User: What is the target, and where does the binder sit on it?

Target sequence: MKISTKGRYALRLMIDVAVHGGEEFVSLKDVAARQGISMKYLEQIAGLLGKAGFLRSGRGALGGYRLTKAPEEYTLGSILRLTEGNLAPVACLETEENACERCGVCPTLDFWTGLYAAVNEYVDRFTLADLVREELEKQGRASDPPQTEWQNAGLI

Starting binder: GPFVSREEIIAELRRVVAELRDARRNGGPEERRRVERQARLDLRSIRDVLQDHDPNWREIWDSILAEL

Co-folded model of the target and the binder:
Amino acid sequence: MKISTKGRYALRLMIDVAVHGGEEFVSLKDVAARQGISMKYLEQIAGLLGKAGFLRSGRGALGGYRLTKAPEEYTLGSILRLTEGNLAPVACLETEENACERCGVCPTLDFWTGLYAAVNEYVDRFTLADLVREELEKQGRASDPPQTEWQNAGLI
Amino acid sequence: GPFVSREEIIAELRRVVAELRDARRNGGPEERRRVERQARLDLRSIRDVLQDHDPNWREIWDSILAEL
């Protein structure tokens, strides 16, 4: 199991909208600048979240996005399952019906099933509000993030 | 799932590097600044997506960026 860049960027988009939007719409251009994410990928993620009802667009995608509910109403598991499909640690658990042909004799299946349940339990314990709180605390501790230094060091 | 395939992200990386190289060699100052600013955002995201697909991402990355 590995959380993809799509999952990571979806969380950052949701946090950014929660922190900077309040009751206003947030433009993806502003999110891209703040988060250092290419508009191409951000538009794809916003579309996915909008189609799932996690974000609402204003006058189409060009008018920006806002949350559809309070931050505490989004489990992190719900966002990650949207982007990753499932959080299964092994392939044989990726679907309810796709049991490994060896599932009756596989000595490790119960172990992987327990891990899968533990992962789902963990990600469902946290909400977007928890990440918003973490973001605001980091902003309070560090005036202006060192993002500029990271961006410069990673480019050219 | 992933944004794009491994092949697609490698092709996108090559395209962005080629555009940046062209702007540096043939562009005026304003065009160069605009392309460099856009490339920083694009390359950061491309690097992240490439890492999703390939444990040897740094070798591929360094090889293509060497064309700058």

Reply: The target is the cysteine metabolism repressor. The site combines two mostly helical stretches, one around target Thr5 and Tyr9, the other around target Ser38, Lys40, Tyr41 and Gln44. The 68-residue minibinder meets them with its second helix, its N-terminal loop and part of its first helix. All structures and binding outcomes here come from computation, not measurement.

User: What do Asp42 to Leu and Val49 to Asn in the binder do to its affinity?

Reply: They sharply lower predicted affinity. Asp42 hydrogen bonds to target Ser38, and Val49 rests against target Thr5 and Tyr41. The mutant cannot be placed reliably. Leucine cannot make that hydrogen bond and asparagine makes a nonpolar contact polar, so either could be responsible.

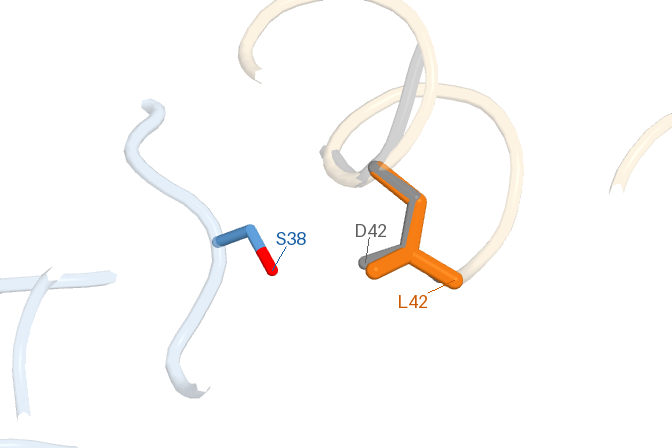
Asp42 to Leu near target Ser38, overlaid on the earlier pose, with the old side chain gray, the new one orange and the target blue. Throughout, dashed lines are the polar contacts of just the one model drawn; the text goes by what most predictions agree on, which may be fewer bonds.

User: Does the Val49 to Leu mutant lose affinity?

Reply: No, it gains predicted affinity and becomes the working design. Leu49 touches the same target residues, Thr5 and Tyr41, and its longer side chain may fill the space better. The binder's loop also shifts: Val4 reaches target Tyr41, Phe3 leaves target Thr5 and Tyr9, and Gly1 loses a backbone hydrogen bond to target Thr83.

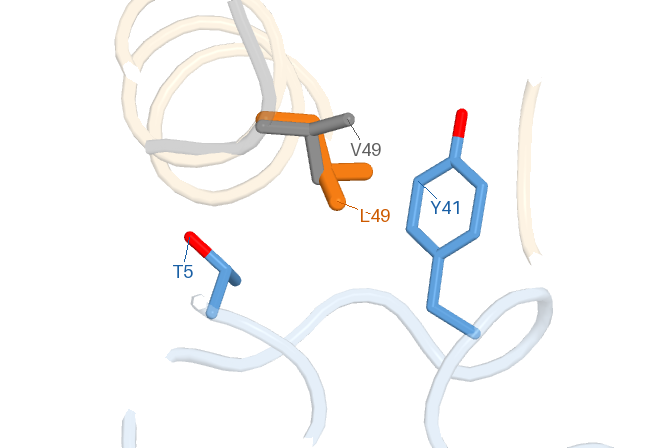
Val49 to Leu beside target Thr5 and Tyr41.

User: Is binding lost with Phe3 to Ile and Val4 to Asp?

Reply: Yes, predicted binding declines. In the loop, Phe3 lies against target Lys6, Tyr41, Gln44 and Ile45, whereas Ile3 touches target Lys40 and makes a backbone hydrogen bond to target Gln44. Asp4 forms a salt bridge with target Lys6, but binder positions 3, 4 and 45 all leave target Tyr41, which may outweigh it.

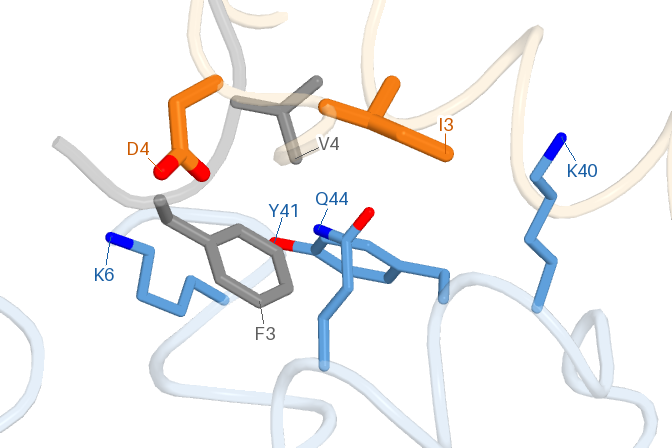
Phe3 to Ile and Val4 to Asp near target Lys6, Lys40, Tyr41 and Gln44, with the old binder overlaid on the new pose.

User: So if I introduce Glu12 to Tyr and Asp42 to Thr, does binding go down?

Reply: Yes, it is predicted to drop steeply, with no dependable bound arrangement. The pair removes the first helix's salt bridge from Glu12 to target Lys40 and alters the hydrogen bond partner of target Ser38. Their effects cannot be separated.

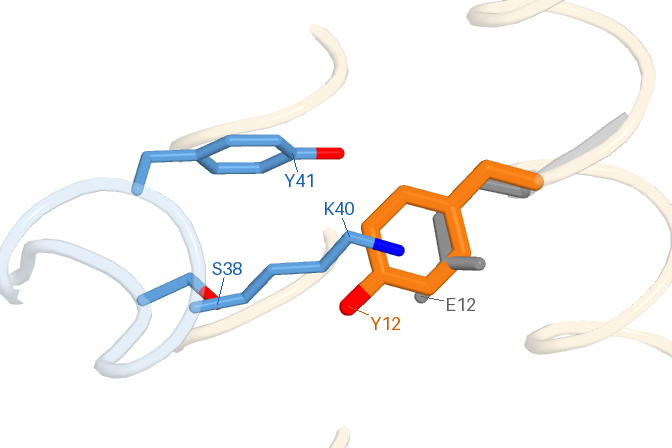
Glu12 to Tyr, overlaid on the earlier pose, near target Ser38, Lys40 and Tyr41.

User: Is Phe3 to Ile alone predicted to strengthen binding?

Reply: No, the mutant is predicted to bind more weakly. Ile3 keeps the contacts with target Lys6, Tyr41 and Ile45 but misses target Gln44. A smaller, branched side chain probably covers this patch less fully than the flat ring.

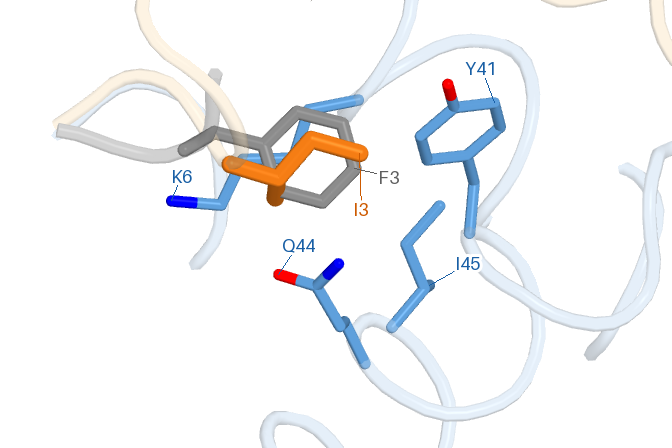
Phe3 to Ile among target Lys6, Tyr41, Gln44 and Ile45.

User: What does Phe3 to Lys do to affinity?

Reply: It greatly lowers computed affinity and leaves the binder's position uncertain. A flexible, positive side chain plausibly suits the surface of target Tyr41 and Ile45 less well than the ring, and target Lys6 may repel it.

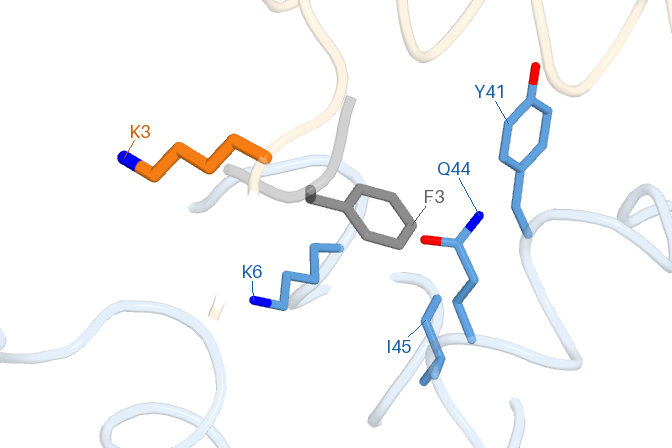
Phe3 to Lys, overlaid on the earlier pose, near target Lys6, Tyr41, Gln44 and Ile45.

User: Does the mutant with Phe3 to Tyr and Asp48 to Pro lose affinity?

Reply: Yes, a large loss is predicted, and no convincing complex emerges. Asp48 touches and hydrogen bonds to target Thr5 and Tyr9. Proline removes its carboxylate and could distort the second helix, though the added hydroxyl at position 3 may also contribute.

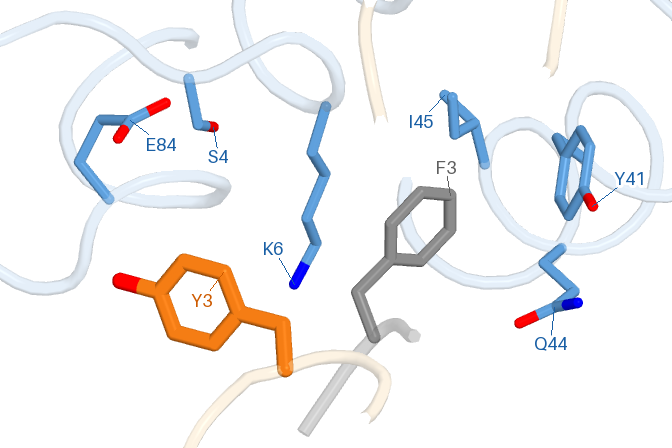
Phe3 to Tyr, overlaid on the earlier pose, with target residues including Lys6, Tyr41 and Glu84.

User: Is binding lost with Arg37 to Glu?

Reply: No, predicted binding is preserved. Neither side chain at this second-helix position makes lasting contact with the target, which probably explains why the charge reversal is tolerated. The working design keeps Arg37.

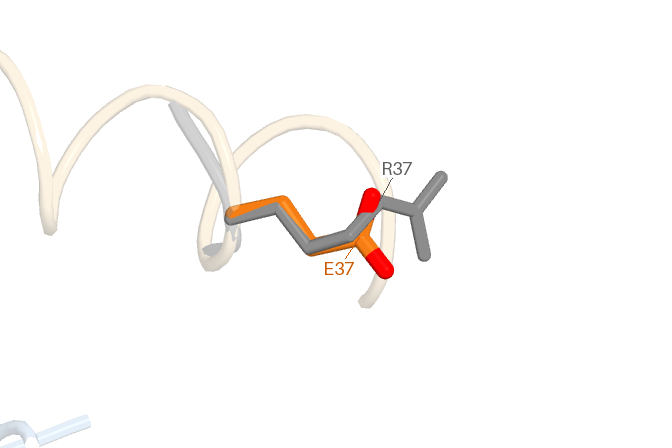
Arg37 to Glu, with the old binder overlaid on the new pose and no target residue close enough to draw.

User: So if I introduce Leu49 to Trp, does binding go down?

Reply: Yes, modelled binding falls a long way, and the mutant has no trustworthy placement. The space by target Thr5 and Tyr41 accepts valine and favors leucine, but tryptophan's double ring is probably too bulky.

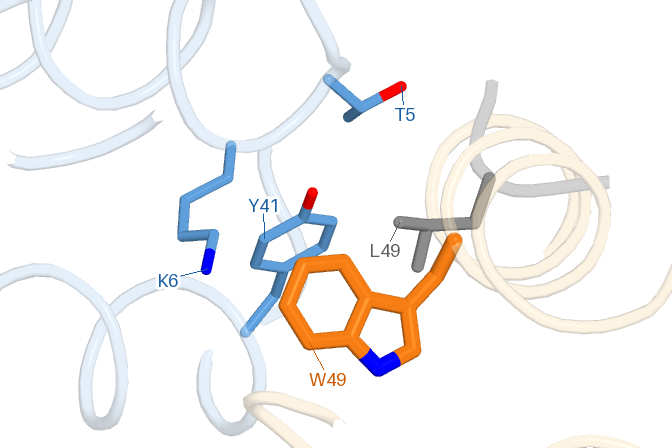
Leu49 to Trp beside target Thr5, Lys6 and Tyr41.

User: Is the mutant with Val4 to Asp and Trp61 to Tyr predicted to bind more strongly?

Reply: Yes, stronger binding is predicted, and both mutations join Leu49 in the working design. Position 4 trades contact with target Tyr41 for a hydrogen bond to target Gln44. Position 61, in the third helix, has no consistent target contact either way.

Elsewhere, Phe3 leaves target Lys6 and Ile45 for target Lys40, binder Arg15 approaches that same positive Lys40, and Ser45 loses its hydrogen bond to target Tyr9. These mixed changes do not clearly explain the gain, and neither mutation can take sole credit.

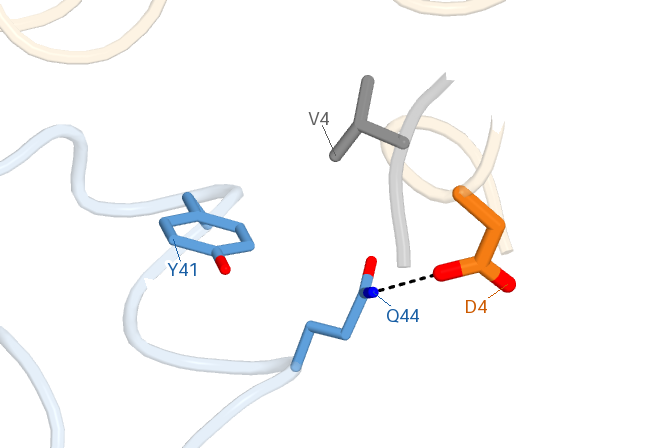
Val4 to Asp beside target Tyr41 and Gln44.

User: What does Phe3 to Ile do to affinity in this background?

Reply: It lowers predicted affinity. Phe3 touches target Lys40 and Tyr41, while Ile3 reaches only the lysine, and Asp4 loses its hydrogen bond to target Gln44. The ring may help hold the loop in place.

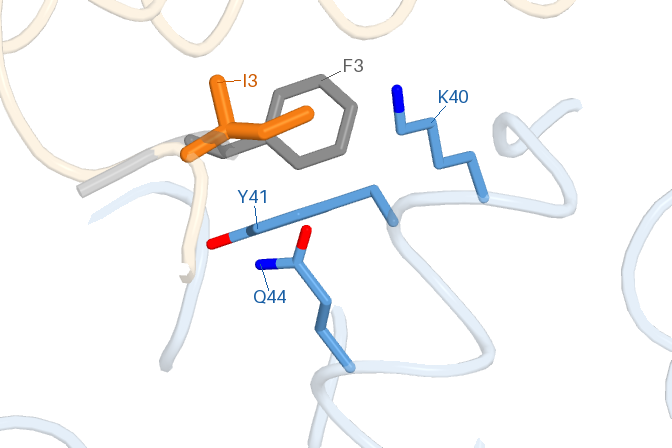
Phe3 to Ile near target Lys40, Tyr41 and Gln44.

User: Does the mutant with Asp42 to Ile and Arg44 to Glu lose affinity?

Reply: Yes, the expected loss is severe, with no reliable docking. Isoleucine cannot replace Asp42's hydrogen bond to target Ser38, while Arg44 only grazes target Tyr9 and Gly36. That casts suspicion on position 42, but the charge reversal could matter too.

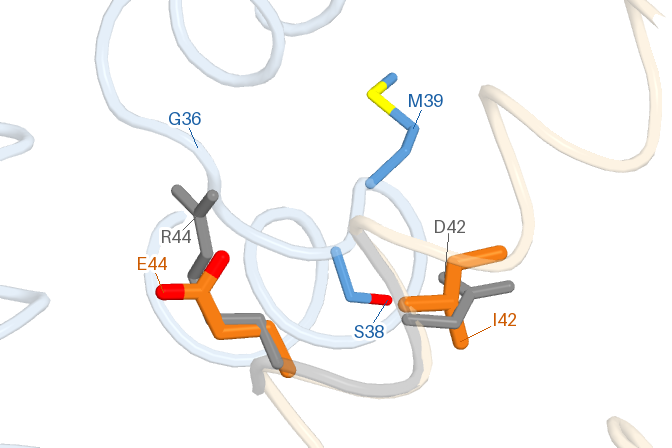
Asp42 to Ile and Arg44 to Glu, overlaid on the earlier pose, near target Gly36, Ser38 and Met39.

User: Is binding lost with Gly1 to Ser and Asp52 to Thr?

Reply: Yes, predicted binding declines sharply, and the bound geometry is uncertain. Gly1 merely brushes target Gln44, but Asp52 sits against target Ser4 and Thr5, hydrogen bonding to the latter's backbone and side chain. A neutral, branched threonine may not reproduce those bonds, although its effect is not isolated.

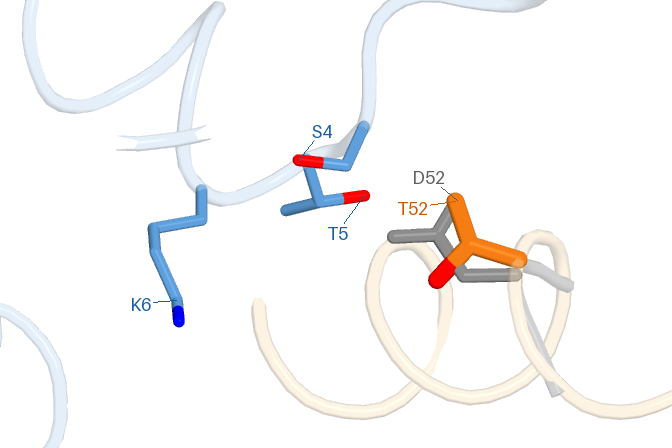
Asp52 to Thr, overlaid on the earlier pose, near target Ser4, Thr5 and Lys6.

User: So if I introduce Leu41 to Val and Asp48 to Gln, does binding go down?

Reply: Yes, it drops heavily in the prediction. Gln48 keeps the hydrogen bonds to target Thr5 and Tyr9 but lacks the salt bridge Asp48 makes here with target Arg8. Val41 retains target Gly36 and adds target Ile37, and Phe3 gains a backbone hydrogen bond to target Gln44. The lost charge is a plausible cause, though valine also suits helices less well than leucine.

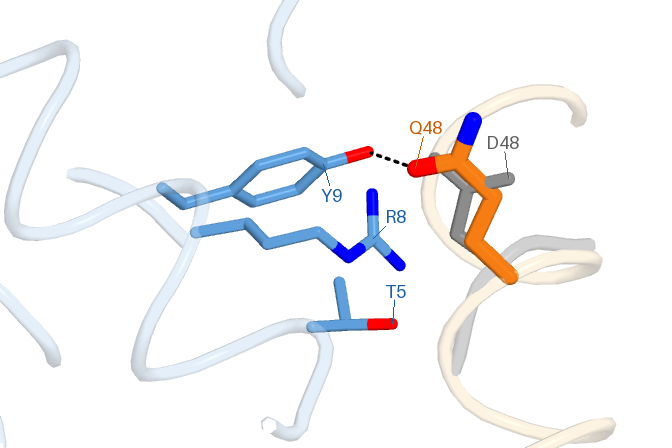
Asp48 to Gln beside target Thr5, Arg8 and Tyr9.

User: Is the Gln51 to Arg mutant predicted to bind more strongly?

Reply: No, predicted binding is comparable, so Gln51 stays. It has no persistent target contact, while Arg51 brings a like charge near target Arg8. Leu41 gains contact with target Ala32 and Asp52 loses contact with target Ser4, changes that may be minor or cancel out.

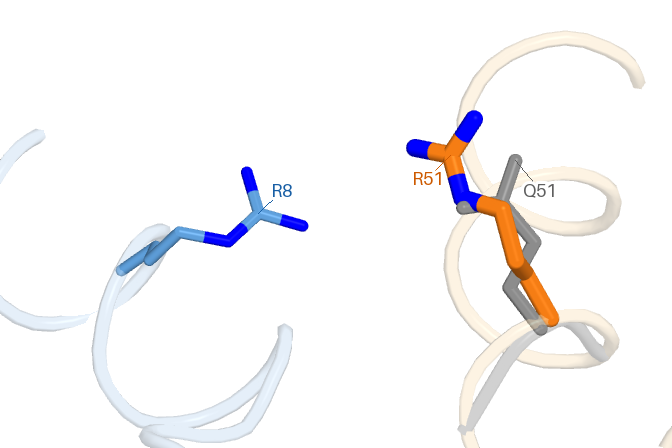
Gln51 to Arg near target Arg8.

User: What does Ser45 to Thr do to affinity?

Reply: It raises predicted affinity and enters the working design. In the second helix, Thr45 keeps serine's contacts with target Tyr9 and Ser38, including the hydrogen bond to the Ser38 backbone, and adds target Tyr41. Leu41 also reaches target Ala32. The extra methyl group seems to improve packing while the hydroxyl keeps its role.

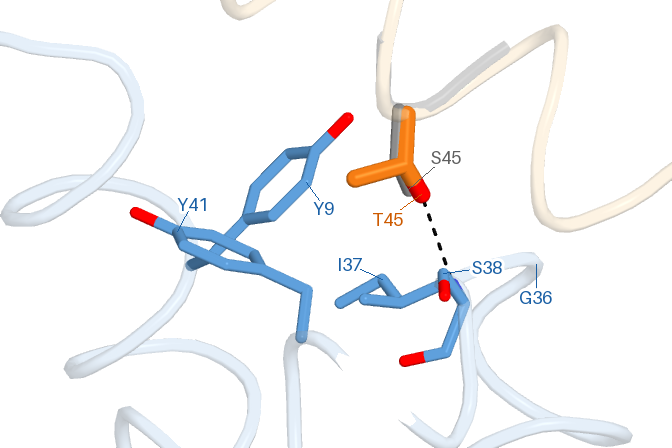
Ser45 to Thr with target residues including Tyr9, Ser38 and Tyr41.

User: Does the mutant with Phe3 to Ile and Glu12 to Trp lose affinity?

Reply: No, it gains predicted affinity, and both mutations are carried forward. Trp12 gives up the salt bridge to target Lys40 but spreads across target Ser38, Lys40 and Tyr41. Ile3 leaves target Tyr41, keeps target Lys40 and makes a backbone hydrogen bond to target Gln44, which Pro2 now touches. Since Ile3 alone is unfavorable in earlier backgrounds, tryptophan may be replacing the lost aromatic contact, but neither mutation is isolated here.

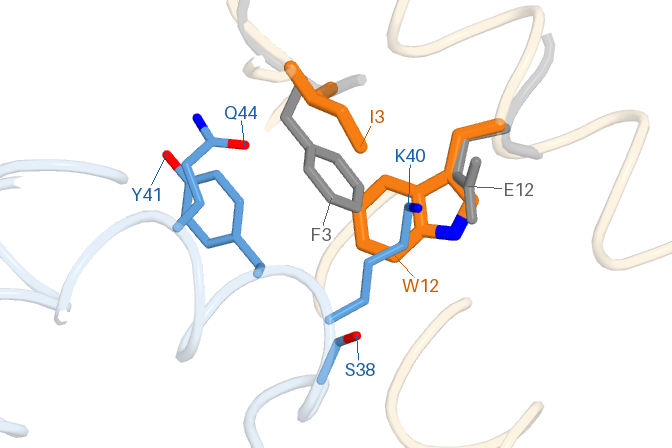
Phe3 to Ile and Glu12 to Trp near target Ser38, Lys40, Tyr41 and Gln44.

User: Is binding lost with Trp12 to Ser?

Reply: Yes, computed binding declines greatly. Ser12 hydrogen bonds to target Tyr41 but loses the broad packing over target Ser38, Lys40 and Tyr41. Ile3 moves from target Lys40 to target Lys6 and Tyr41, binder Ile46 also meets that tyrosine, and Leu41 leaves target Ala32. The new contacts apparently cannot substitute for the large ring.

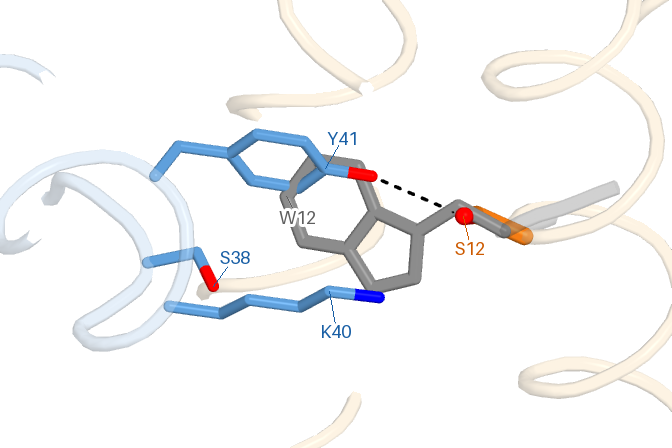
Trp12 to Ser beside target Ser38, Lys40 and Tyr41.

User: Which design comes out best overall?

Reply: The one carrying Ile3, Asp4, Trp12, Thr45, Leu49 and Tyr61. It is predicted to bind far better than the start, with a confidently modelled interface.

Final sequence: GPIDSREEIIAWLRRVVAELRDARRNGGPEERRRVERQARLDLRTIRDLLQDHDPNWREIYDSILAEL

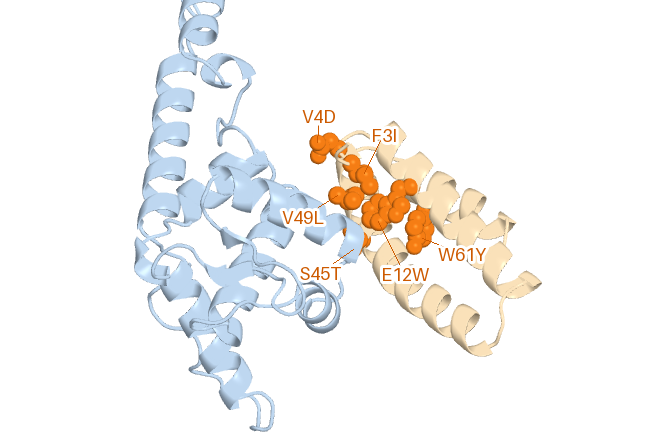
The final complex, with the target pale blue, the binder pale orange and side chains that differ from the start as orange spheres.

User: What does this target want from a binder?

Reply: The predictions favor well-fitted packing around target Tyr41: a large aromatic at binder position 12, threonine at 45 and a medium aliphatic side chain, leucine, at 49. Position 3 prefers phenylalanine while Glu12 is present, but isoleucine serves alongside Trp12. Leu41 covers target Ala32, Gly36 and Ile37.

They also favor keeping the binder's aspartates: Asp42 for target Ser38, Asp48 for target Thr5 and Tyr9, and Asp52 for target Thr5. In the final loop, Asp4 pairs with target Lys6 and Gln44. Support for each aspartate comes only from double mutants, so it is less certain.

The predictions argue against lysine at 3, serine in place of Trp12, tryptophan at 49 and, more tentatively, proline in the contact helix. Changing the charge at 37 or 51 brings no expected benefit.